Researcher: A proline flanked by two cysteines sits in a loop of our target, the helix-turn-helix domain of an ISL3 family transposase from Kurthia. The binder is a nanobody, and both chains are numbered sequentially, with no antibody scheme.

The target sequence is: MHTFFNIPRTIQLDFIDDILYATPKRDKICPCGGKRHLHHKKEQDIRHSYTYEYGTITIRLTMYYERCQTCHVTTRHDGGLDVIHKTTANYRKLVKTVATEHSLGHAANQFDVPKATIQGWMRE

The starting nanobody is: QLQLVESGGGLVQAGGSMRLSCAASRNIGNYLTGWHRQAPGKQRELVAKIFGGSTDYADSVKGRFTISRDNTKNTVYLQMNSLKVEDTAVYYCAALDLKDGLEYWGQGTQVTVSS

This is the structural model for those sequences.
Amino acid sequence: MHTFFNIPRTIQLDFIDDILYATPKRDKICPCGGKRHLHHKKEQDIRHSYTYEYGTITIRLTMYYERCQTCHVTTRHDGGLDVIHKTTANYRKLVKTVATEHSLGHAANQFDVPKATIQGWMRE
Amino acid sequence: QLQLVESGGGLVQAGGSMRLSCAASRNIGNYLTGWHRQAPGKQRELVAKIFGGSTDYADSVKGRFTISRDNTKNTVYLQMNSLKVEDTAVYYCAALDLKDGLEYWGQGTQVTVSS
């Protein structure tokens, strides 16, 4: 399941009632060396992948908002998936690859993503 | 997207020295940066950190390890002297933006200290 969806094994995957739940391990150690406490967590539906058989693959991702007791910085942890506007880096890479190999218009139509958005991702 | 790439790891005899480098893909002057390590079966732990001119070290490495930063090269260094077998670990470079909470980690470099 992890390899098929290109998801790190550090993220627990559960398929329940046709929903793919993704639960990362918490990262309790701040880069400053301090210990983190969980402030809150949030589940959010995130576009992660695409297949011709299933179309867009959405995960229900648990994200942790953790506050460091030493430096007081609050960090959003998404399991290393690099979530931006309900998409993972893996998803954005797939869209950019199709845009490069075929066309911007083809990718926009296939993924139902505006051309301007894809162009923005390609510049990043 | 700040990318961090560690280098300089390898095999060293106990009592020896080694210098790790962490190359950043852009300017890191506004980041808290540091080195963590993880030995097999153990939790990742802070080794040393630097922010501005301020440095801090784990008790287990004080006096033996020195962190430094060259902002003109976007590089953080860890000089490790008087190495011990218990220093064997994967060493990770980390950077934290204290204002917005964005954090970045390198892929790690193996340090192995043989007796």
């Amino acid at each position: 399941m992890h390899t098929f969806f290109n998801i790190p094994r550090t993220i627990q995957l559960d398929f329940i009632d046709d929903i793919l739940y993704a639960t990362p391990k918490r990262d309790k150690i701040c880069p400053c060396g301090g210990k983190r406490h969980l402030h809150h967590k949030k589940e959010q539906d995130i576009r992660h992948s695409y297949t011709y058989e299933y179309g867009t693959i959405t995960i229900r991702l648990t994200m942790y908002y953790e506050r460091c007791q030493t430096c007081h910085v609050t960090t959003r942890h998404d399991g290393g998936l690099d979530v931006i506007h309900k998409t993972t880096a893996n998803y954005r890479k797939l869209v950019k690859t199709v845009a490069t190999e075929h066309s911007l218009g083809h990718a926009a139509n296939q993924f139902d993503v505006p051309k301007a958005t894809i162009q923005g991702w390609m510049r990043e | 997207q700040l990318q961090l790439v560690e280098s300089g790891g390898g095999l060293v005899q106990a009592g020896g020295s080694m210098r790790l480098s962490c190359a950043a893909s852009r300017n890191i002057g506004n980041y808290l940066t540091g080195w963590h390590r993880q030995a097999p079966g153990k939790q990742r732990e802070l080794v040393a950190k630097i922010f501005g001119g301020s440095t801090d070290y784990a008790d287990s490495v004080k006096g033996r390890f020195t962190i430094s930063r060259d902002n003109t090269k976007n590089t953080v260094y860890l000089q490790m002297n008087s190495l011990k077998v218990e220093d064997t670990a994967v060493y990770y470079c980390a950077a934290l933006d204290l204002k917005d909470g964005l954090e970045y980690w390198g892929q790690g470099t193996q340090v192995t200290v043989s007796s």

How does the nanobody meet that proline?

Modeller: Every structure and outcome here is a computed prediction, with no binding measurement behind it. The proline is target P31, and binder residues H36, A94, L96, E103 and W105 gather around it. The binder's CDR3 loop also reaches a target strand carrying V73, T74 and T75. The start is our working design until a mutant outranks it.

Researcher: In the binder's CDR1, L32 rests against target C32. What does L32N do?

Modeller: It is predicted to be severely damaging. No reliable complex emerges, so its contacts are uncertain. A polar amide is probably a poor substitute for leucine against a fairly nonpolar cysteine.

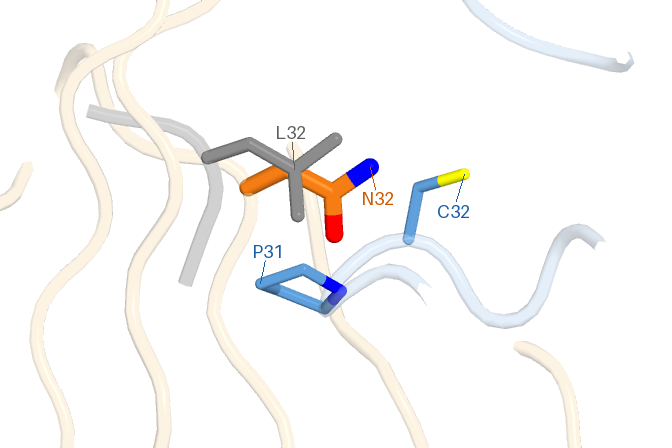
L32N is shown beside target P31 and C32, with the old side chain in gray, the new one in orange and target residues in blue. In every panel, a dashed line is a polar contact in that particular model; the text counts only contacts that most of the models share.

Researcher: Binder L98, in CDR3, touches target C71 and V73. How does L98T fare?

Modeller: This swap is predicted to be advantageous, and the mutant becomes the working design. Threonine stays against target V73 and gives up C71, so extra contact is not the explanation. A compact side chain that branches close to the backbone may sit more easily here.

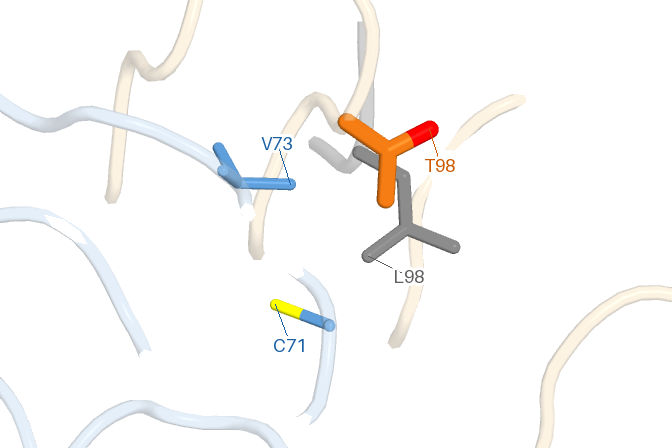
L98T appears with target C71 and V73.

Researcher: With that threonine against target V73, what about T98W?

Modeller: Tryptophan is predicted to be highly damaging, so T98 stays. The nanobody can no longer be placed with confidence, perhaps because the double ring needs more room than this spot offers.

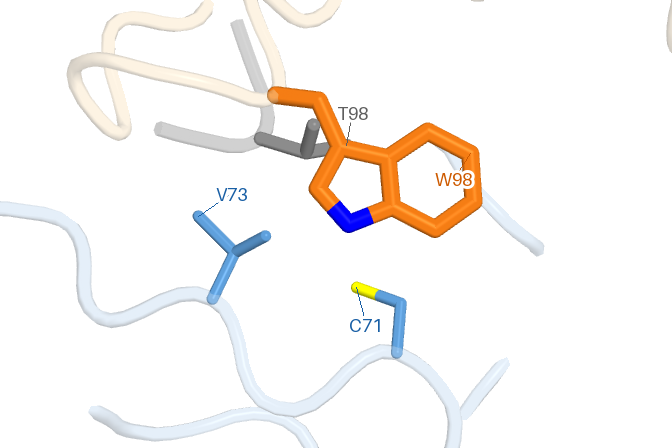
T98W is drawn next to target C71 and V73.

Researcher: Binder K49, in CDR2, lies along target C32 and hydrogen bonds to its backbone. What follows from K49H?

Modeller: A very damaging effect is predicted, with no dependable binding arrangement. Lysine offers a flexible hydrocarbon stem for packing and an amine tip that can donate to a backbone carbonyl. The shorter, stiffer histidine likely cannot do both jobs.

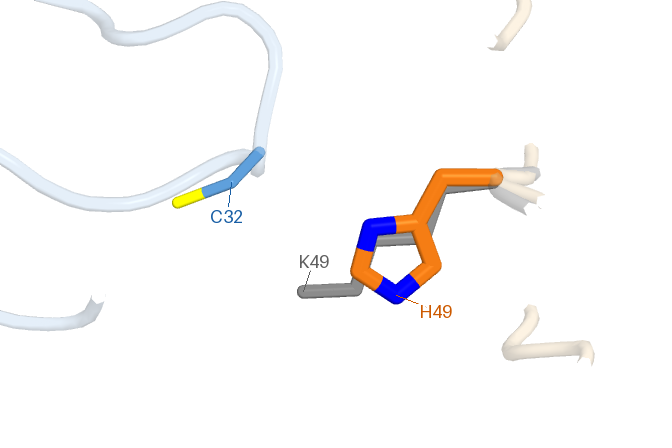
K49H is shown near target C32, with the mutant laid onto the earlier design's pose.

Researcher: Back at binder L32 and its contact with target C32, how does L32Y compare?

Modeller: It is predicted to be damaging, and leucine is kept. Tyrosine still meets target C32 and reaches C71 as well, so the contacts alone do not explain the decline.

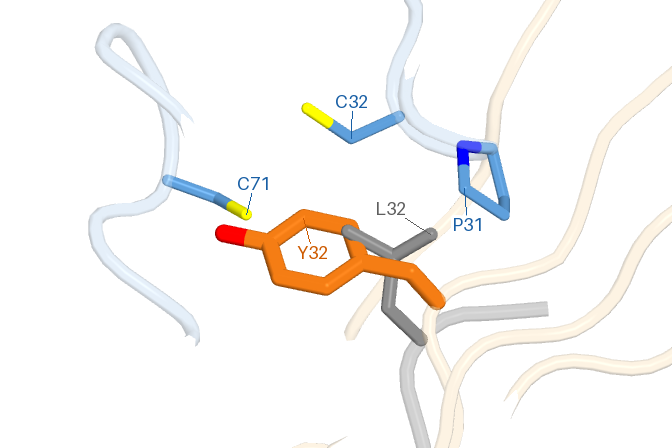
L32Y is seen with target P31, C32 and C71.

Researcher: One mutant pairs T98I with D100N. Binder T98 touches target V73, while binder D100 only grazes target T74. What is the result?

Modeller: Together they are predicted to be advantageous, and both enter the working design. Binder I98 sits against target V73, and N100 has no lasting contact. Target T75 loses its hydrogen bond to the backbone of binder G101 and gains one to binder E103. Isoleucine is branched like threonine but wholly nonpolar, which may suit valine, while asparagine removes a negative charge. Neither swap can be credited alone.

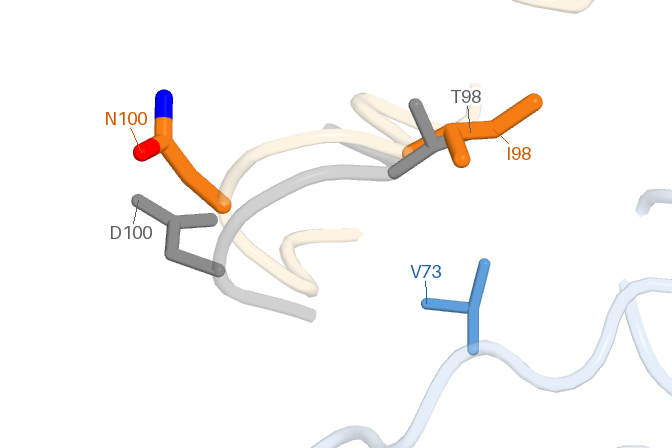
T98I and D100N are shown with target V73.

Researcher: Besides that bond to target T75, binder E103 forms a salt bridge with target R36, leans on P31 and lies near the like-charged D27. What happens with E103M?

Modeller: Methionine is predicted to be strongly damaging, and no trustworthy complex forms. It would remove any repulsion from target D27, but the salt bridge and hydrogen bond it cannot make probably matter more.

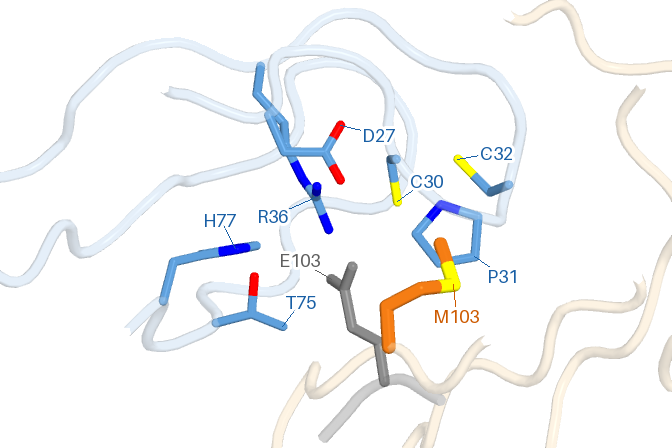
E103M is overlaid on the earlier design's pose, among target residues including D27, P31, R36 and T75.

Researcher: Binder G101 only skims the target from V73 to R76. What does G101S change?

Modeller: Serine is predicted to be advantageous and joins I98 and N100 in the working design. Its own contact with target V73, T74 and T75 remains faint. However, binder E103 now nestles against target T75 and hydrogen bonds to target H77, while binder L46 loses contact with target C32. The benefit may be indirect, with serine restraining a loop that glycine leaves flexible.

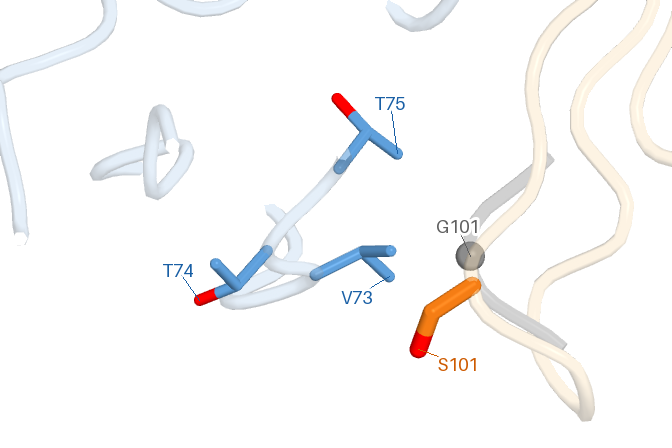
G101S appears alongside target V73, T74 and T75.

Researcher: So binder E103 now engages target P31, R36, T75 and H77, with D27 still close. How about E103Y?

Modeller: That is predicted to be very damaging. Tyrosine contacts all those target residues and hydrogen bonds to R36 and H77. Binder S101 gains a hydrogen bond to the target T74 backbone, binder W105 gains one to target D27, and binder L46 returns to target C32. Yet the salt bridge to target R36 is gone, as is the bond from binder R44 to the target I29 backbone. Added contacts apparently cannot make up for the charge pair.

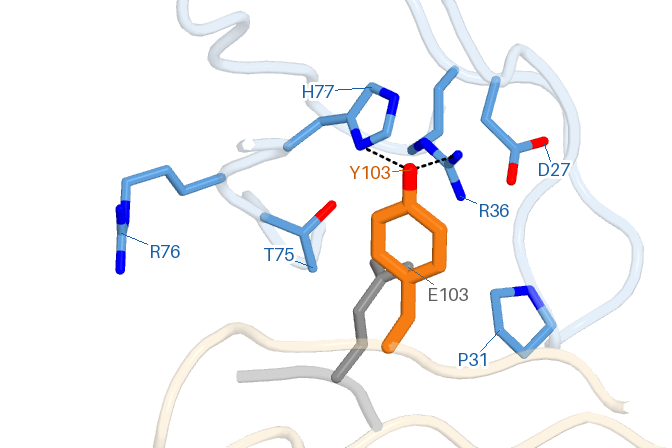
E103Y is drawn with target D27, P31, R36, T75, R76 and H77.

Researcher: Binder F51, in CDR2, has no consistent contact with the target. What is the effect of F51Y?

Modeller: It is predicted to be tolerated, with the ranking essentially unchanged, and the working design keeps F51. Tyrosine finds no steady partner on the target either, which is probably why its hydroxyl matters little.

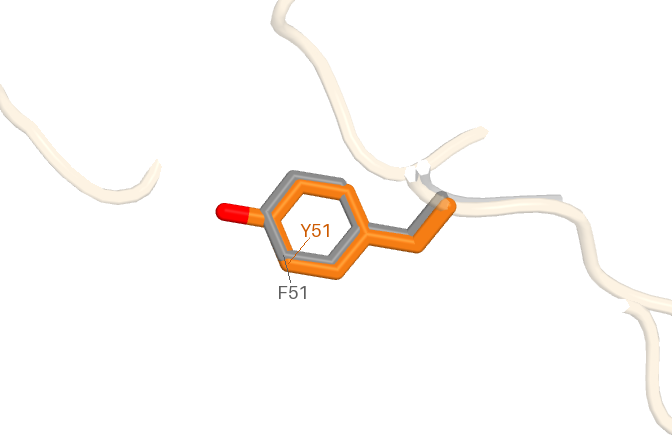
F51Y is shown with no target residue close enough to draw.

Researcher: And S101Y, where the binder's serine brushes target V73, T74 and T75?

Modeller: The swap is predicted to be severely damaging. Tyrosine itself only grazes target V73 through R76. Binder E103 loses its packing against target T75, and its hydrogen bond to target H77 becomes a simple contact. Binder R44 lets go of the target I29 backbone, though binder L46 regains target C32. The large ring may disturb the loop that positions E103.

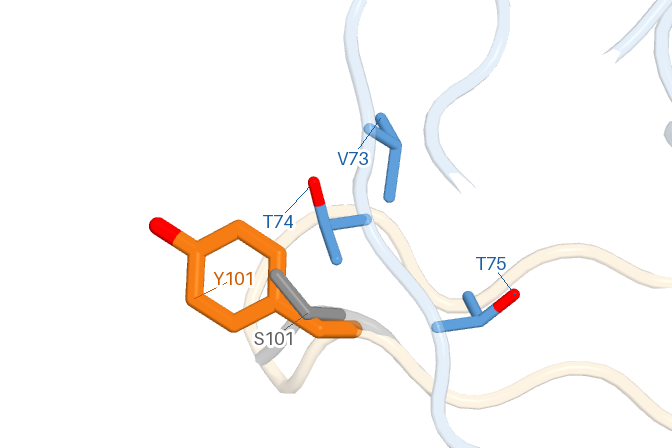
S101Y is seen beside target V73, T74 and T75.

Researcher: Binder L32 still rests on target C32. What does L32Y do now that CDR3 has changed?

Modeller: Again it is predicted to be damaging. This time tyrosine touches target C32 without C71. The contacts give no clear cause, but a decline in both backgrounds suggests that leucine's shape fits better.

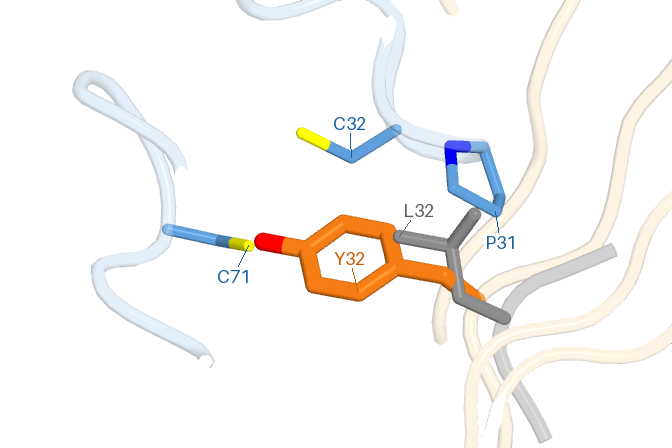
L32Y appears here with target P31, C32 and C71.

Researcher: Binder K49 holds target C32 by packing and a backbone hydrogen bond, and binder I98 meets target V73. What about K49I with I98G?

Modeller: The pair is predicted to be highly damaging, leaving the nanobody's placement uncertain. Isoleucine's side chain cannot donate a hydrogen bond, and glycine has nothing to set against valine. Either loss, or both, could be responsible.

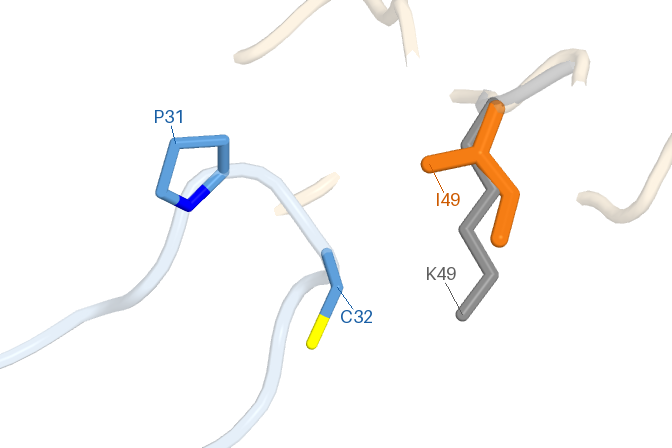
K49I is shown near target P31 and C32, with the mutant laid onto the earlier design's pose.

Researcher: What comes of E103T, given the binder glutamate's ties to target P31, R36, T75 and H77?

Modeller: Threonine is predicted to be damaging. It touches target P31 and R36 and hydrogen bonds to the arginine, but loses the salt bridge and the links to T75 and H77. Binder R44 parts from target D27 and I29, and binder W105 from target P31. Binder Q1, L32 and L46 pick up packing against target D82, P31 and C32, respectively. A small polar residue seems to fill only part of glutamate's role.

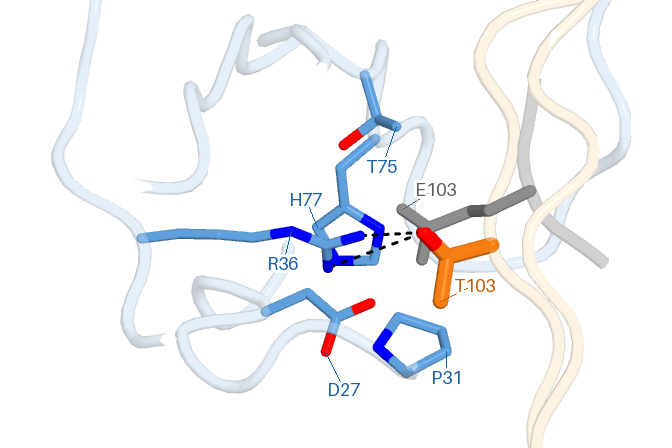
E103T is drawn among target D27, P31, R36, T75 and H77.

Researcher: Starting from those same glutamate contacts, how does E103W fare?

Modeller: It is predicted to be strongly damaging, and no convincing complex results. Tryptophan has no negative charge to offer target R36, and its bulk may crowd the binder residues around target P31.

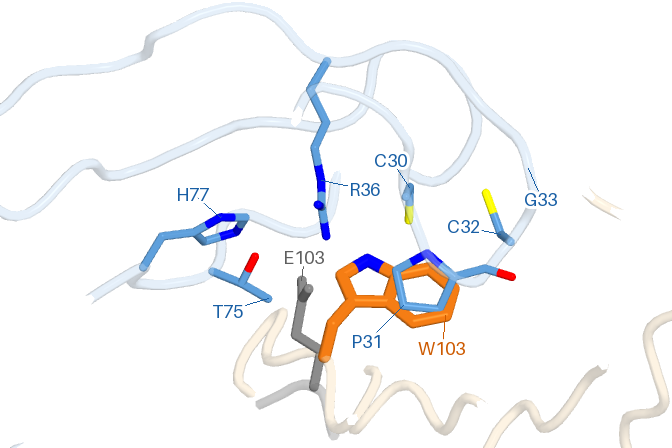
E103W is overlaid on the earlier design's pose, near target residues including P31, R36, T75 and H77.

Researcher: Binder L96, in CDR3, lies against target P31 and V73. What does L96D do?

Modeller: Aspartate is predicted to be severely damaging, with no reliable placement on the target. Proline and valine are nonpolar, so a carboxylate pressed against them would likely shed water without gaining a partner.

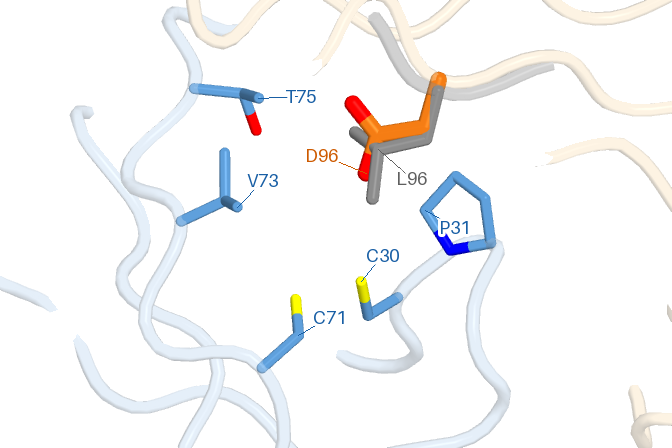
L96D is superimposed on the earlier design's pose, with target C30, P31, C71, V73 and T75.

Researcher: What about K49M, at the binder lysine that lies on target C32 and bonds to its backbone?

Modeller: A very damaging outcome is predicted, and the binding arrangement is unresolved. Methionine is long and flexible like lysine but lacks the charged amine, which suggests that packing alone is not enough here.

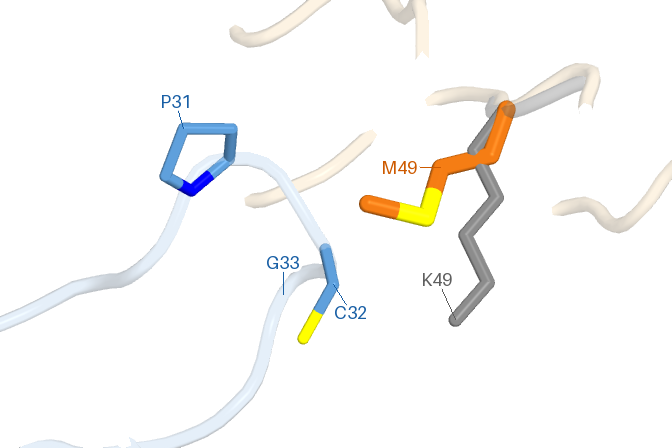
K49M is laid onto the earlier design's pose, beside target P31, C32 and G33.

Researcher: Binder L32 contacts target C32, and binder L102 only just reaches target T75. How does L32F with L102R compare?

Modeller: The combination is predicted to be damaging, so the working design stands. Phenylalanine covers target P31 and C32, while the arginine scarcely meets target T75. Binder K49 loses both its packing and its hydrogen bond with target C32. The ring may displace the lysine, but the effects of the two swaps cannot be separated.

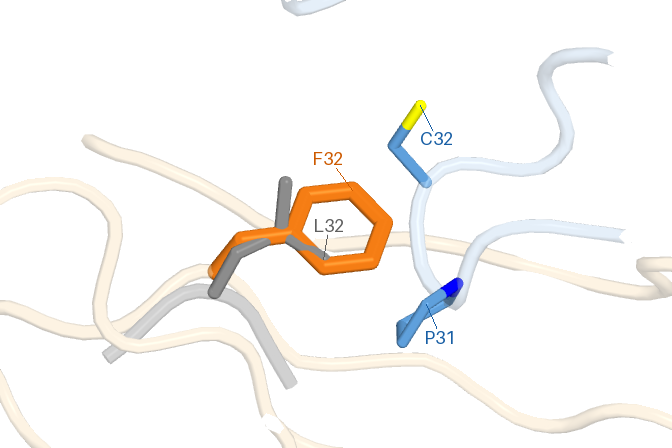
L32F is shown with target P31 and C32.

Researcher: Which design ranks highest overall?

Modeller: The one carrying L98I, D100N and G101S relative to the start. It ranks far above the starting nanobody, although confidence in its predicted interface is only moderate.

Its sequence is: QLQLVESGGGLVQAGGSMRLSCAASRNIGNYLTGWHRQAPGKQRELVAKIFGGSTDYADSVKGRFTISRDNTKNTVYLQMNSLKVEDTAVYYCAALDIKNSLEYWGQGTQVTVSS

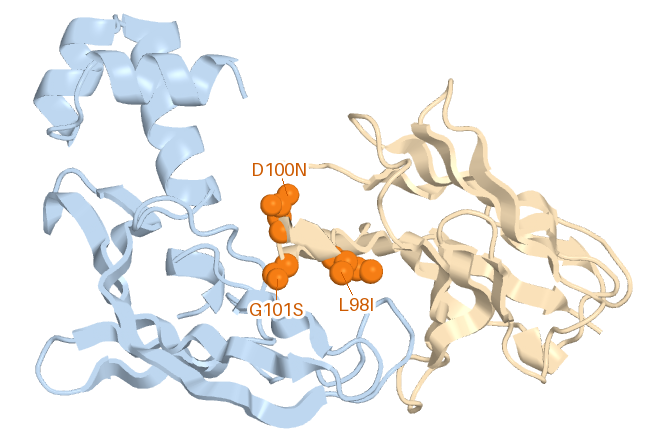
The whole final complex is shown with the target in pale blue, the binder in pale orange and the side chains that differ from the start as orange spheres.

Researcher: What does this target want from a binder?

Modeller: The predictions favor a largely nonpolar cradle for target P31, made of binder H36, A94, L96 and W105, with H36 also bonding to the proline's backbone. Beside it, target C32 is best served by binder L32 and by binder K49, whose amine reaches its backbone. In the binder's framework, R44 pairs with target D27, while Q43 and L46 touch target I29 and G33, though no swap tests those roles.

In CDR3, they favor glutamate at binder 103, pairing with target R36 and hydrogen bonding to target T75 and H77. Binder 98 seems to suit a compact, branched side chain against target V73: threonine, or isoleucine accompanied by binder N100. Serine is preferred at binder 101, possibly for how it shapes the loop.

The predictions argue against large rings at binder 98, 101 and 103, asparagine or tyrosine at 32, aspartate at 96, and giving up the charged side chain at 49 or 103. Preserving those specific polar interactions appears to count for more than touching more of the target.